Interviewer: The target is an EthD family reductase from Hyphomicrobiales.

Target sequence: MIRRVSFIRRKDGITRDEFEAIWTGEHAAIVRQVPGIRGIRFSMIDHLAPADIGWDGVGETWFDTIADADRAFATEPFASRLAVNRPQFIGHAHSCYIVERDPVPPSALANLEEKK

Starting antibody, each chain numbered sequentially: VH: EVQLVESGGGLVQPGGSLRLSCAASGFPIEYFSMHWVRQAPGKGLEWVASIKIDEGSTSYADSVKGRFTISADTSKNTAYLQMNSLRAEDTAVYYCARALYKDFFDSGYKNAFAYWGQGTLVTVSS VL: DIQMTQSPSSLSASVGDRVTITCRASQSISNYLAWYQQKPGKAPKLLIYSASILQSGVPSRFSGSRSGTDFTLTISSLQPEDFATYYCQQGYSSLGIYTFGQGTKVEIK

Modelled complex:
């Protein structure tokens, strides 16, 4: 399973709350319908940080393969819906595929989480 | 249902001009790269021109540079190819094509042509 | 300009055969290569992009691979509807210039 990671800066002239509302609302609703999607995480960068690091959020999507991810975002009607939606709240973004390295596996930290 | 419909082909004398149109439906052209690709009778495919409307950029094959102009009207969702100073070697079927999608990751679009029109024939003959 | 040398220019094959078509780029193009199928009187159809990624709706008998600047389209078991002309296309140029190979005509034996 692979993760596609996007670093996102909000459009000029909107607030962080407006950005988050569109991102986790309308945008998420489109993304969760793309074929082959396994998971979605949208993370707001802490606004209490003393310096502007150039980004407002980090988006993560999970797919079985890089080919599945590329095909998903190329599939209509989602390619067109995303192309219209992104400029409404995104000023710019950069995306990459990541390779995880776990010196301390998340499962070692998950022992503190409440079980469902 | 992405559709591309070319029009404006026909017979023209050498040195003449034509304007081709590519009417698009099912997607907004301003967010995708649009392309013209031609095929001379019995020959292979030749890329001619591209436009990225939201970036304000165009590119051309050397064989047509200075003679052809690609443009678009987003209010009509239509791309155009203005062909001036036409030559016999410009005789071809002209296809309109759209790229797969825009990807912010690598400064643009996936550079494969996913959707094609039916083509319009341009014949340059005296 | 990046030139694409496609081979063979034509081939004859029978239904059920494995067919291989190659395309060589004149310089590195990473994986920015696409394969198209074209039947007489029809527009080209995208088969493969990014060297090896199958376009939606394309049968799994089609596959693409890369070794350096050499690219291969393989049809694992040729079907009657696969008799067509095939083109490779590079999409690497930062100048926004795209180049097709000369084509490979696949004919029935």
């Amino acid at each position: 399973m692979i993760r596609r990671v996007s670093f996102i800066r909000r459009k000029d002239g909107i607030t962080r709350d407006e950005f988050e509302a569109i991102w986790t609302g309308e945008h998420a609703a489109i993304v969760r319908q793309v074929p082959g999607i396994r998971g979605i995480r949208f993370s707001m960068i802490d606004h209490l940080a003393p310096a502007d690091i150039g980004w407002d959020g980090v988006g993560e999507t999970w797919f079985d393969t890089i080919a599945d991810a590329d095909r998903a975002f190329a599939t209509e009607p989602f390619a067109s819906r995303l192309a219209v939606n992104r400029p409404q709240f995104i000023g710019h973004a950069h995306s990459c595929y990541i390779v995880e390295r776990d010196p301390v596996p998340p499962s070692a930290l998950a022992n503190l989480e409440e079980k469902k | 249902e992405v559709q591309l419909v070319e029009s404006g082909g026909g017979l023209v004398q050498p040195g003449g001009s034509l304007r081709l149109s590519c009417a698009a439906s099912g997607f907004p052209i301003e967010y995708f790269s649009m392309h013209w690709v031609r095929q001379a009778p019995g020959k292979g495919l030749e890329w001619v021109a591209s436009i990225k409307i939201d970036e304000g950029s165009t590119s051309y094959a050397d064989s047509v540079k200075g003679r052809f102009t690609i443009s678009a009207d987003t209010s009509k969702n239509t791309a155009y190819l203005q062909m001036n100073s036409l030559r016999a070697e410009d005789t071809a079927v002209y296809y309109c094509a759209r790229a797969l999608y825009k990807d912010f990751f690598d400064s643009g679009y996936k550079n494969a042509f996913a959707y094609w029109g039916q083509g319009t024939l341009v014949t340059v003959s005296s | 300009d990046i030139q694409m040398t496609q081979s063979p220019s034509s081939l004859s094959a029978s239904v059920g055969d494995r067919v291989t078509i190659t395309c060589r780029a004149s310089q590195s193009i990473s994986n920015y290569l696409a394969w198209y199928q074209q039947k007489p009187g029809k527009a080209p159809k995208l088969l493969i992009y990014s060297a090896s990624i199958l376009q939606s709706g394309v049968p799994s008998r089609f596959s693409g691979s890369r070794s350096g600047t050499d690219f291969t389209l393989t049809i694992s078991s040729l079907q009657p509807e696969d008799f067509a002309t095939y083109y490779c296309q590079q999409g690497y140029s930062s100048l926004g210039i795209y180049t097709f190979g000369q084509g490979t005509k696949v004919e029935i034996k």

Designer: Every structure and effect described here is computed, not measured.

Interviewer: Heavy Tyr115, in CDR-H3, grazes target Ala74 and Glu76. How does Y115N alter recognition?

Designer: Predicted recognition worsens, and no reliable pose emerges. Such faint contacts hardly explain that; perhaps the ring supports the loop's base.

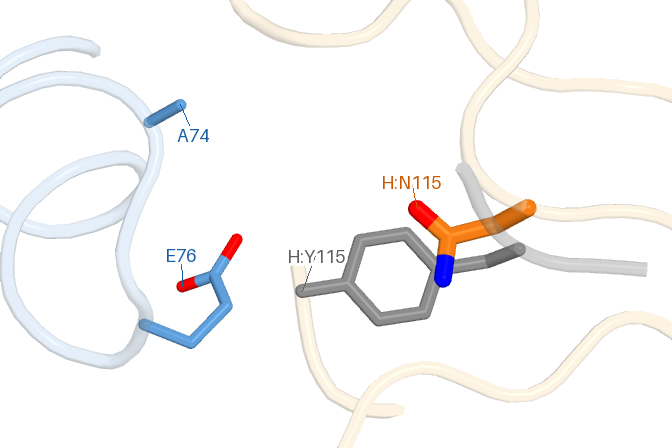
Heavy Y115N near target Ala74 and Glu76, with the old side chain gray, the new orange and the target's residues blue. Only one of the repeated predictions is pictured each time, with dashes for its possible hydrogen bonds; the text follows the consensus of the predictions, so the two can differ.

Interviewer: Heavy Lys102, in CDR-H3, skims target Arg86, while light Ile53, in CDR-L2, rests on Ala67 and Asp70. True or false: heavy K102P with light I53V strengthens binding.

Designer: True, predicted binding improves greatly, making this the running best. Pro102 meets target Ala79, and Val53 keeps Ala67. Heavy Tyr101 gains packing and a backbone hydrogen bond at target Asp70, and heavy Phe104 reaches Leu82. Proline may stiffen the loop favorably, though either substitution could be responsible.

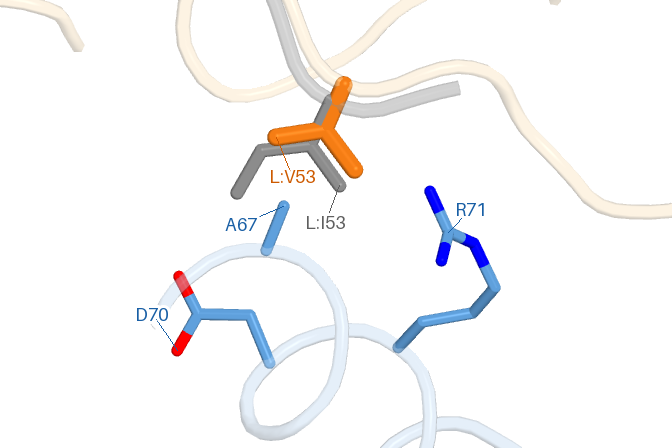
Light I53V beside target Ala67, Asp70 and Arg71.

Interviewer: Heavy Tyr31, in CDR-H1, covers target Ala83, Val84 and Pro87, and heavy Arg98, in CDR-H3, salt-bridges Glu76. Would Y31F with R98L be a gain or a loss?

Designer: A large predicted loss, with no dependable pose. Leucine cannot form the salt bridge, a plausible cause, but the pair leaves blame unsettled.

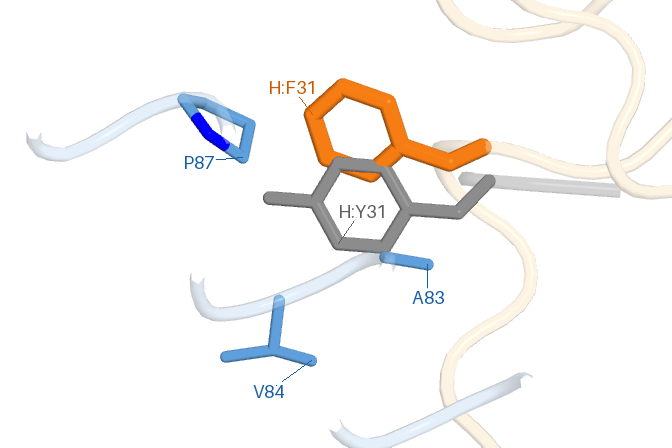
Heavy Y31F laid onto the earlier pose, near target Ala83, Val84 and Pro87.

Interviewer: Heavy Tyr101 bonds to target Asp70's backbone and lies against Asp70, Phe73 and Ala74. Heavy Phe104 contacts Leu82, Ala83 and Arg86. Do Y101L and F104L together improve affinity?

Designer: No, predicted affinity drops sharply. Leu101 retains only Ala74, and Leu104 only Arg86. The smaller side chains seem to cover less of these helices, and leucine cannot replace tyrosine's hydrogen bond.

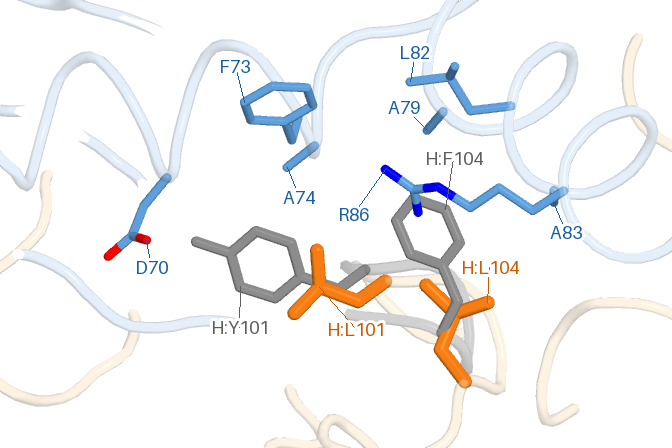
Heavy Y101L and F104L with target Asp70, Phe73, Ala74, Leu82, Ala83 and Arg86.

Interviewer: Heavy Y101E alone replaces that tyrosine over target Asp70, Phe73 and Ala74. Is this variant predicted to be the better binder?

Designer: No, predicted far worse. The ring's packing and hydrogen bond vanish, and glutamate sits near the negative Asp70, probably adding repulsion.

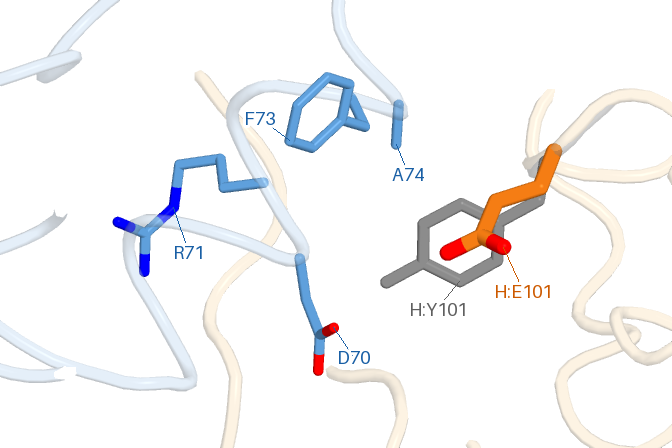
Heavy Y101E facing target Asp70, Phe73 and Ala74.

Interviewer: Heavy Pro102 sits against target Ala79. Is P102R expected to keep, gain or lose binding?

Designer: Likely to lose a great deal. Arginine finds no stable partner, and heavy Tyr101 loses its hold on target Asp70. That suggests proline helps position its neighbor.

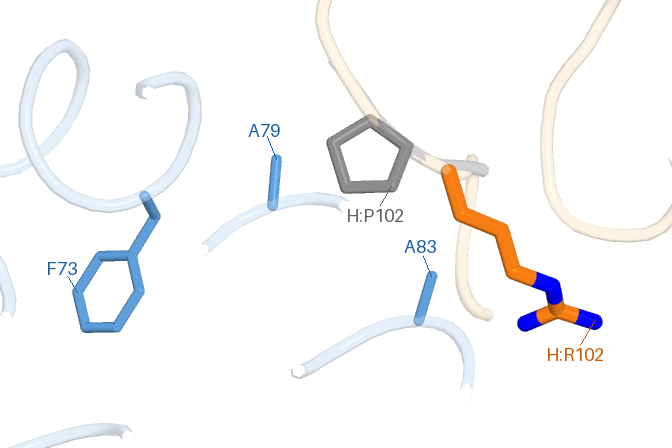
Heavy P102R near target Phe73, Ala79 and Ala83.

Interviewer: How does recognition change with heavy P102L, at the Ala79 contact, plus heavy Y115L, at the fringe of target Ala74 and Glu76?

Designer: Predicted recognition worsens greatly, leaving no trustworthy pose. Hydrophobic leucines apparently cannot stand in for both rings, though their separate costs are unknown.

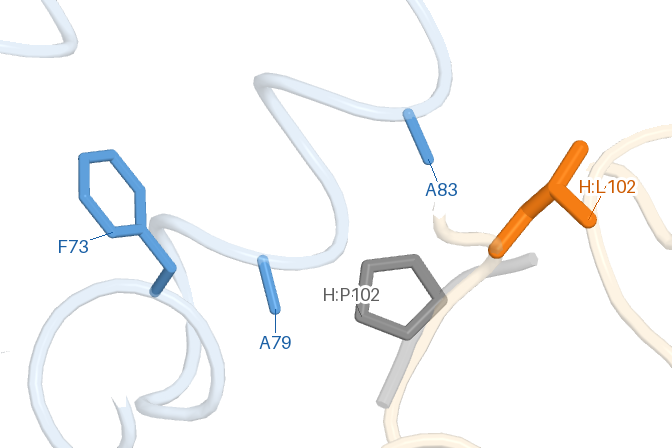
Heavy P102L near target Phe73, Ala79 and Ala83.

Interviewer: Heavy Phe32, in CDR-H1, leans on target Ala79 and Ser80, and heavy Arg98 pairs with Glu76. True or false: F32Y with R98I strengthens binding.

Designer: False; predicted binding gets much weaker, and the pose is uncertain. The salt bridge is again removed, but the added hydroxyl might also crowd the helix.

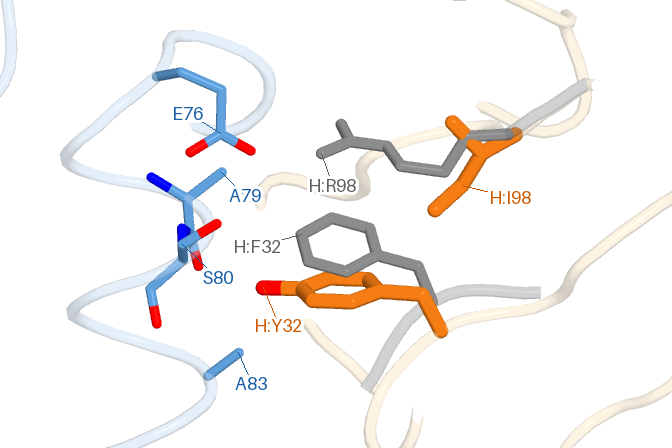
Heavy F32Y and R98I laid onto the earlier pose, with target Glu76, Ala79 and Ser80.

Interviewer: Heavy Phe104 lies on target Leu82, Ala83 and Arg86, while light framework Tyr49 brushes Asp70 and Arg71. Would heavy F104Y with light Y49F be a gain or a loss?

Designer: A predicted gain, and the new running best. Tyr104 keeps the same partners, and Phe49 settles against Asp70 and Arg71. Heavy Pro102 shifts from Ala79 to Ala83, and heavy Tyr31 leaves Pro87. Closer light-chain packing may help, but neither substitution is tested alone.

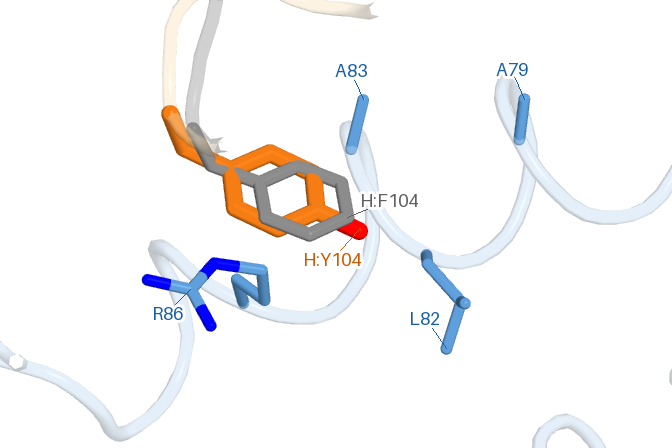
Heavy F104Y beside target Leu82, Ala83 and Arg86.

Interviewer: Heavy Tyr31 now touches target Ala83 and Val84. Does Y31F by itself improve affinity?

Designer: No, predicted affinity is steady, so the running best stays. Phenylalanine keeps both contacts, suggesting the hydroxyl is dispensable. That points toward R98L in the earlier pair, although the background has changed.

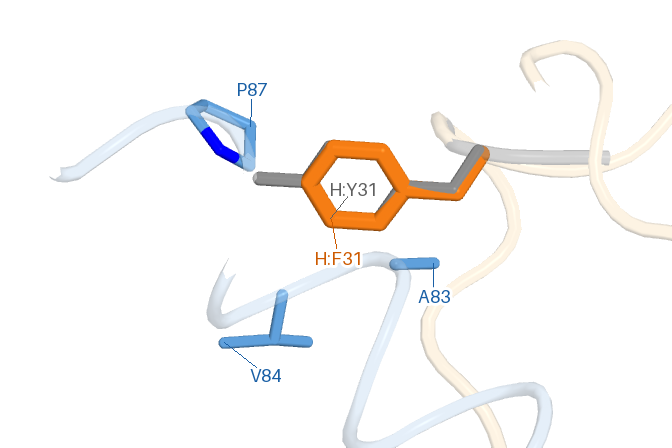
Heavy Y31F with target Ala83, Val84 and Pro87.

Interviewer: Light Leu54, in CDR-L2, hydrogen-bonds to target Arg71 through its own backbone. Is L54P predicted to be the better binder?

Designer: No, predicted comparable, and it is not kept. The bond survives, presumably because it uses the carbonyl, which proline retains.

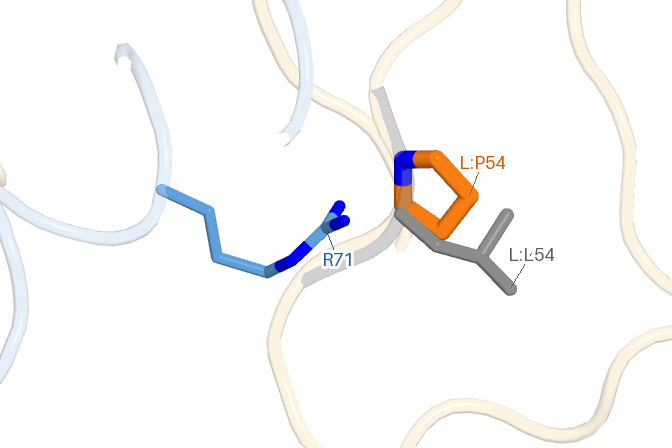
Light L54P beside target Arg71.

Interviewer: Heavy Leu100, in CDR-H3, rests on target Ala74. Is L100I expected to keep, gain or lose binding?

Designer: Likely to keep it, so leucine stays. Isoleucine also meets Ala74, and this small hydrophobic contact seems to accept either shape.

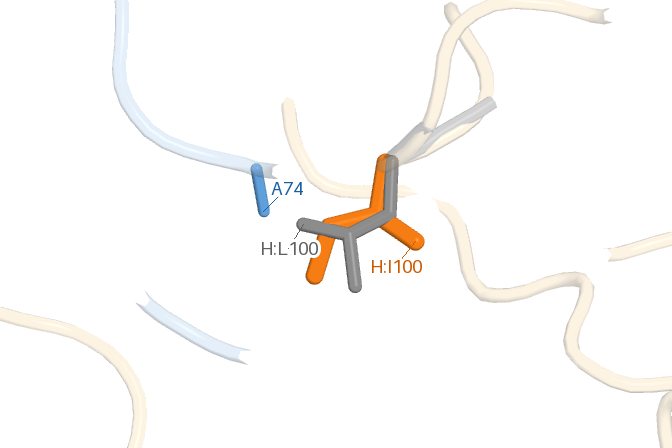
Heavy L100I against target Ala74.

Interviewer: Light Ser56, in CDR-L2, only just reaches target Arg71 and Thr75. How does S56D alter recognition?

Designer: Predicted recognition is about unchanged, so serine stays. Aspartate lies against Arg71 without forming a salt bridge, which may be why the opposite charge adds little.

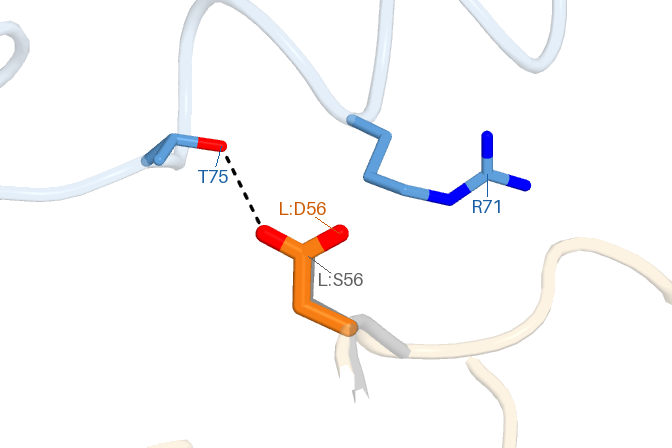
Light S56D near target Arg71 and Thr75.

Interviewer: Heavy Arg98 pairs with target Glu76, and heavy Tyr115 skirts Ala74 and Glu76. True or false: R98F with Y115F strengthens binding.

Designer: False; predicted binding gets far weaker, with no convincing pose. Every Arg98 replacement has fared badly, which fits a need for the salt bridge, but each came with another substitution.

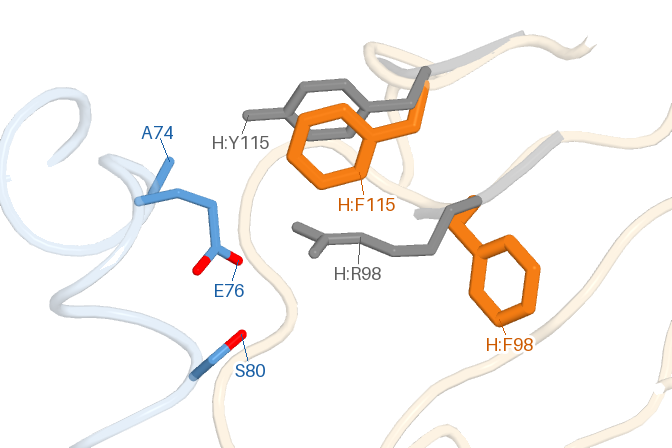
Heavy R98F and Y115F laid onto the earlier pose, near target Ala74, Glu76 and Ser80.

Interviewer: Heavy Tyr104 lies across target Leu82, Ala83 and Arg86. Would Y104N be a gain or a loss?

Designer: A predicted gain, and it becomes the running best. Asn104 hydrogen-bonds to Ala83's backbone, and its own backbone bonds to Arg86. Heavy Phe105 leaves target Arg4 for Ala79 and Leu82, while heavy Pro102 regains Ala79 and heavy Tyr101 loses some Asp70 packing. A ring at 104 therefore seems unnecessary when polar bonds replace it and a neighbor covers Leu82, neither of which the leucine variant achieved.

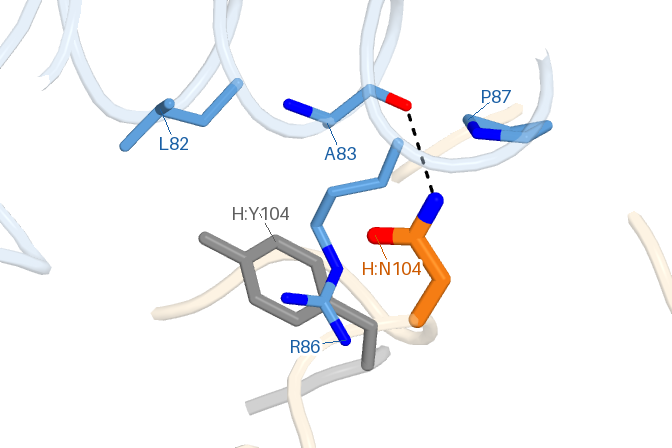
Heavy Y104N with target Leu82, Ala83 and Arg86.

Interviewer: Which design is best overall?

Designer: That one, carrying heavy K102P and F104N with light Y49F and I53V. It is predicted to bind far better than the start, with a confidently modelled interface.

Final sequences: VH: EVQLVESGGGLVQPGGSLRLSCAASGFPIEYFSMHWVRQAPGKGLEWVASIKIDEGSTSYADSVKGRFTISADTSKNTAYLQMNSLRAEDTAVYYCARALYPDNFDSGYKNAFAYWGQGTLVTVSS VL: DIQMTQSPSSLSASVGDRVTITCRASQSISNYLAWYQQKPGKAPKLLIFSASVLQSGVPSRFSGSRSGTDFTLTISSLQPEDFATYYCQQGYSSLGIYTFGQGTKVEIK

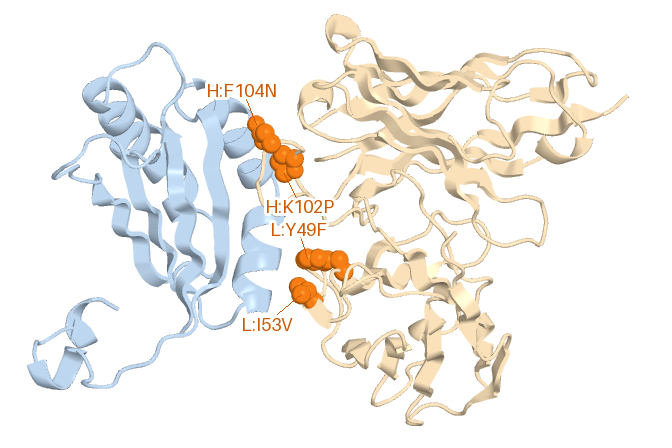
The final complex, target pale blue and binder pale orange, with side chains that differ from the start as orange spheres.

Interviewer: What does this target want from a binder?

Designer: The predictions favor a CDR-H3 spanning its helices. On the heavy chain, that means Tyr101 covering target Phe73 and Ala74 while bonding to Asp70's backbone, rigid Pro102 against Ala79 and Ala83, polar Asn104 at Ala83 and Arg86, and aromatic Phe105 over Phe73 and Leu82. Heavy Arg98 and Lys110 supply positive partners for target Glu76 and Asp70, though neither is tested alone.

Light Phe49 and Val53 offer hydrophobic packing at target Asp70 and Ala67. Heavy 31 accepts either tyrosine or phenylalanine, heavy 100 leucine or isoleucine, and light 54 and 56 tolerate the changes tried. The predictions argue against an acid at heavy 101, arginine at 102, asparagine at 115 and, more tentatively, giving up the charge at 98.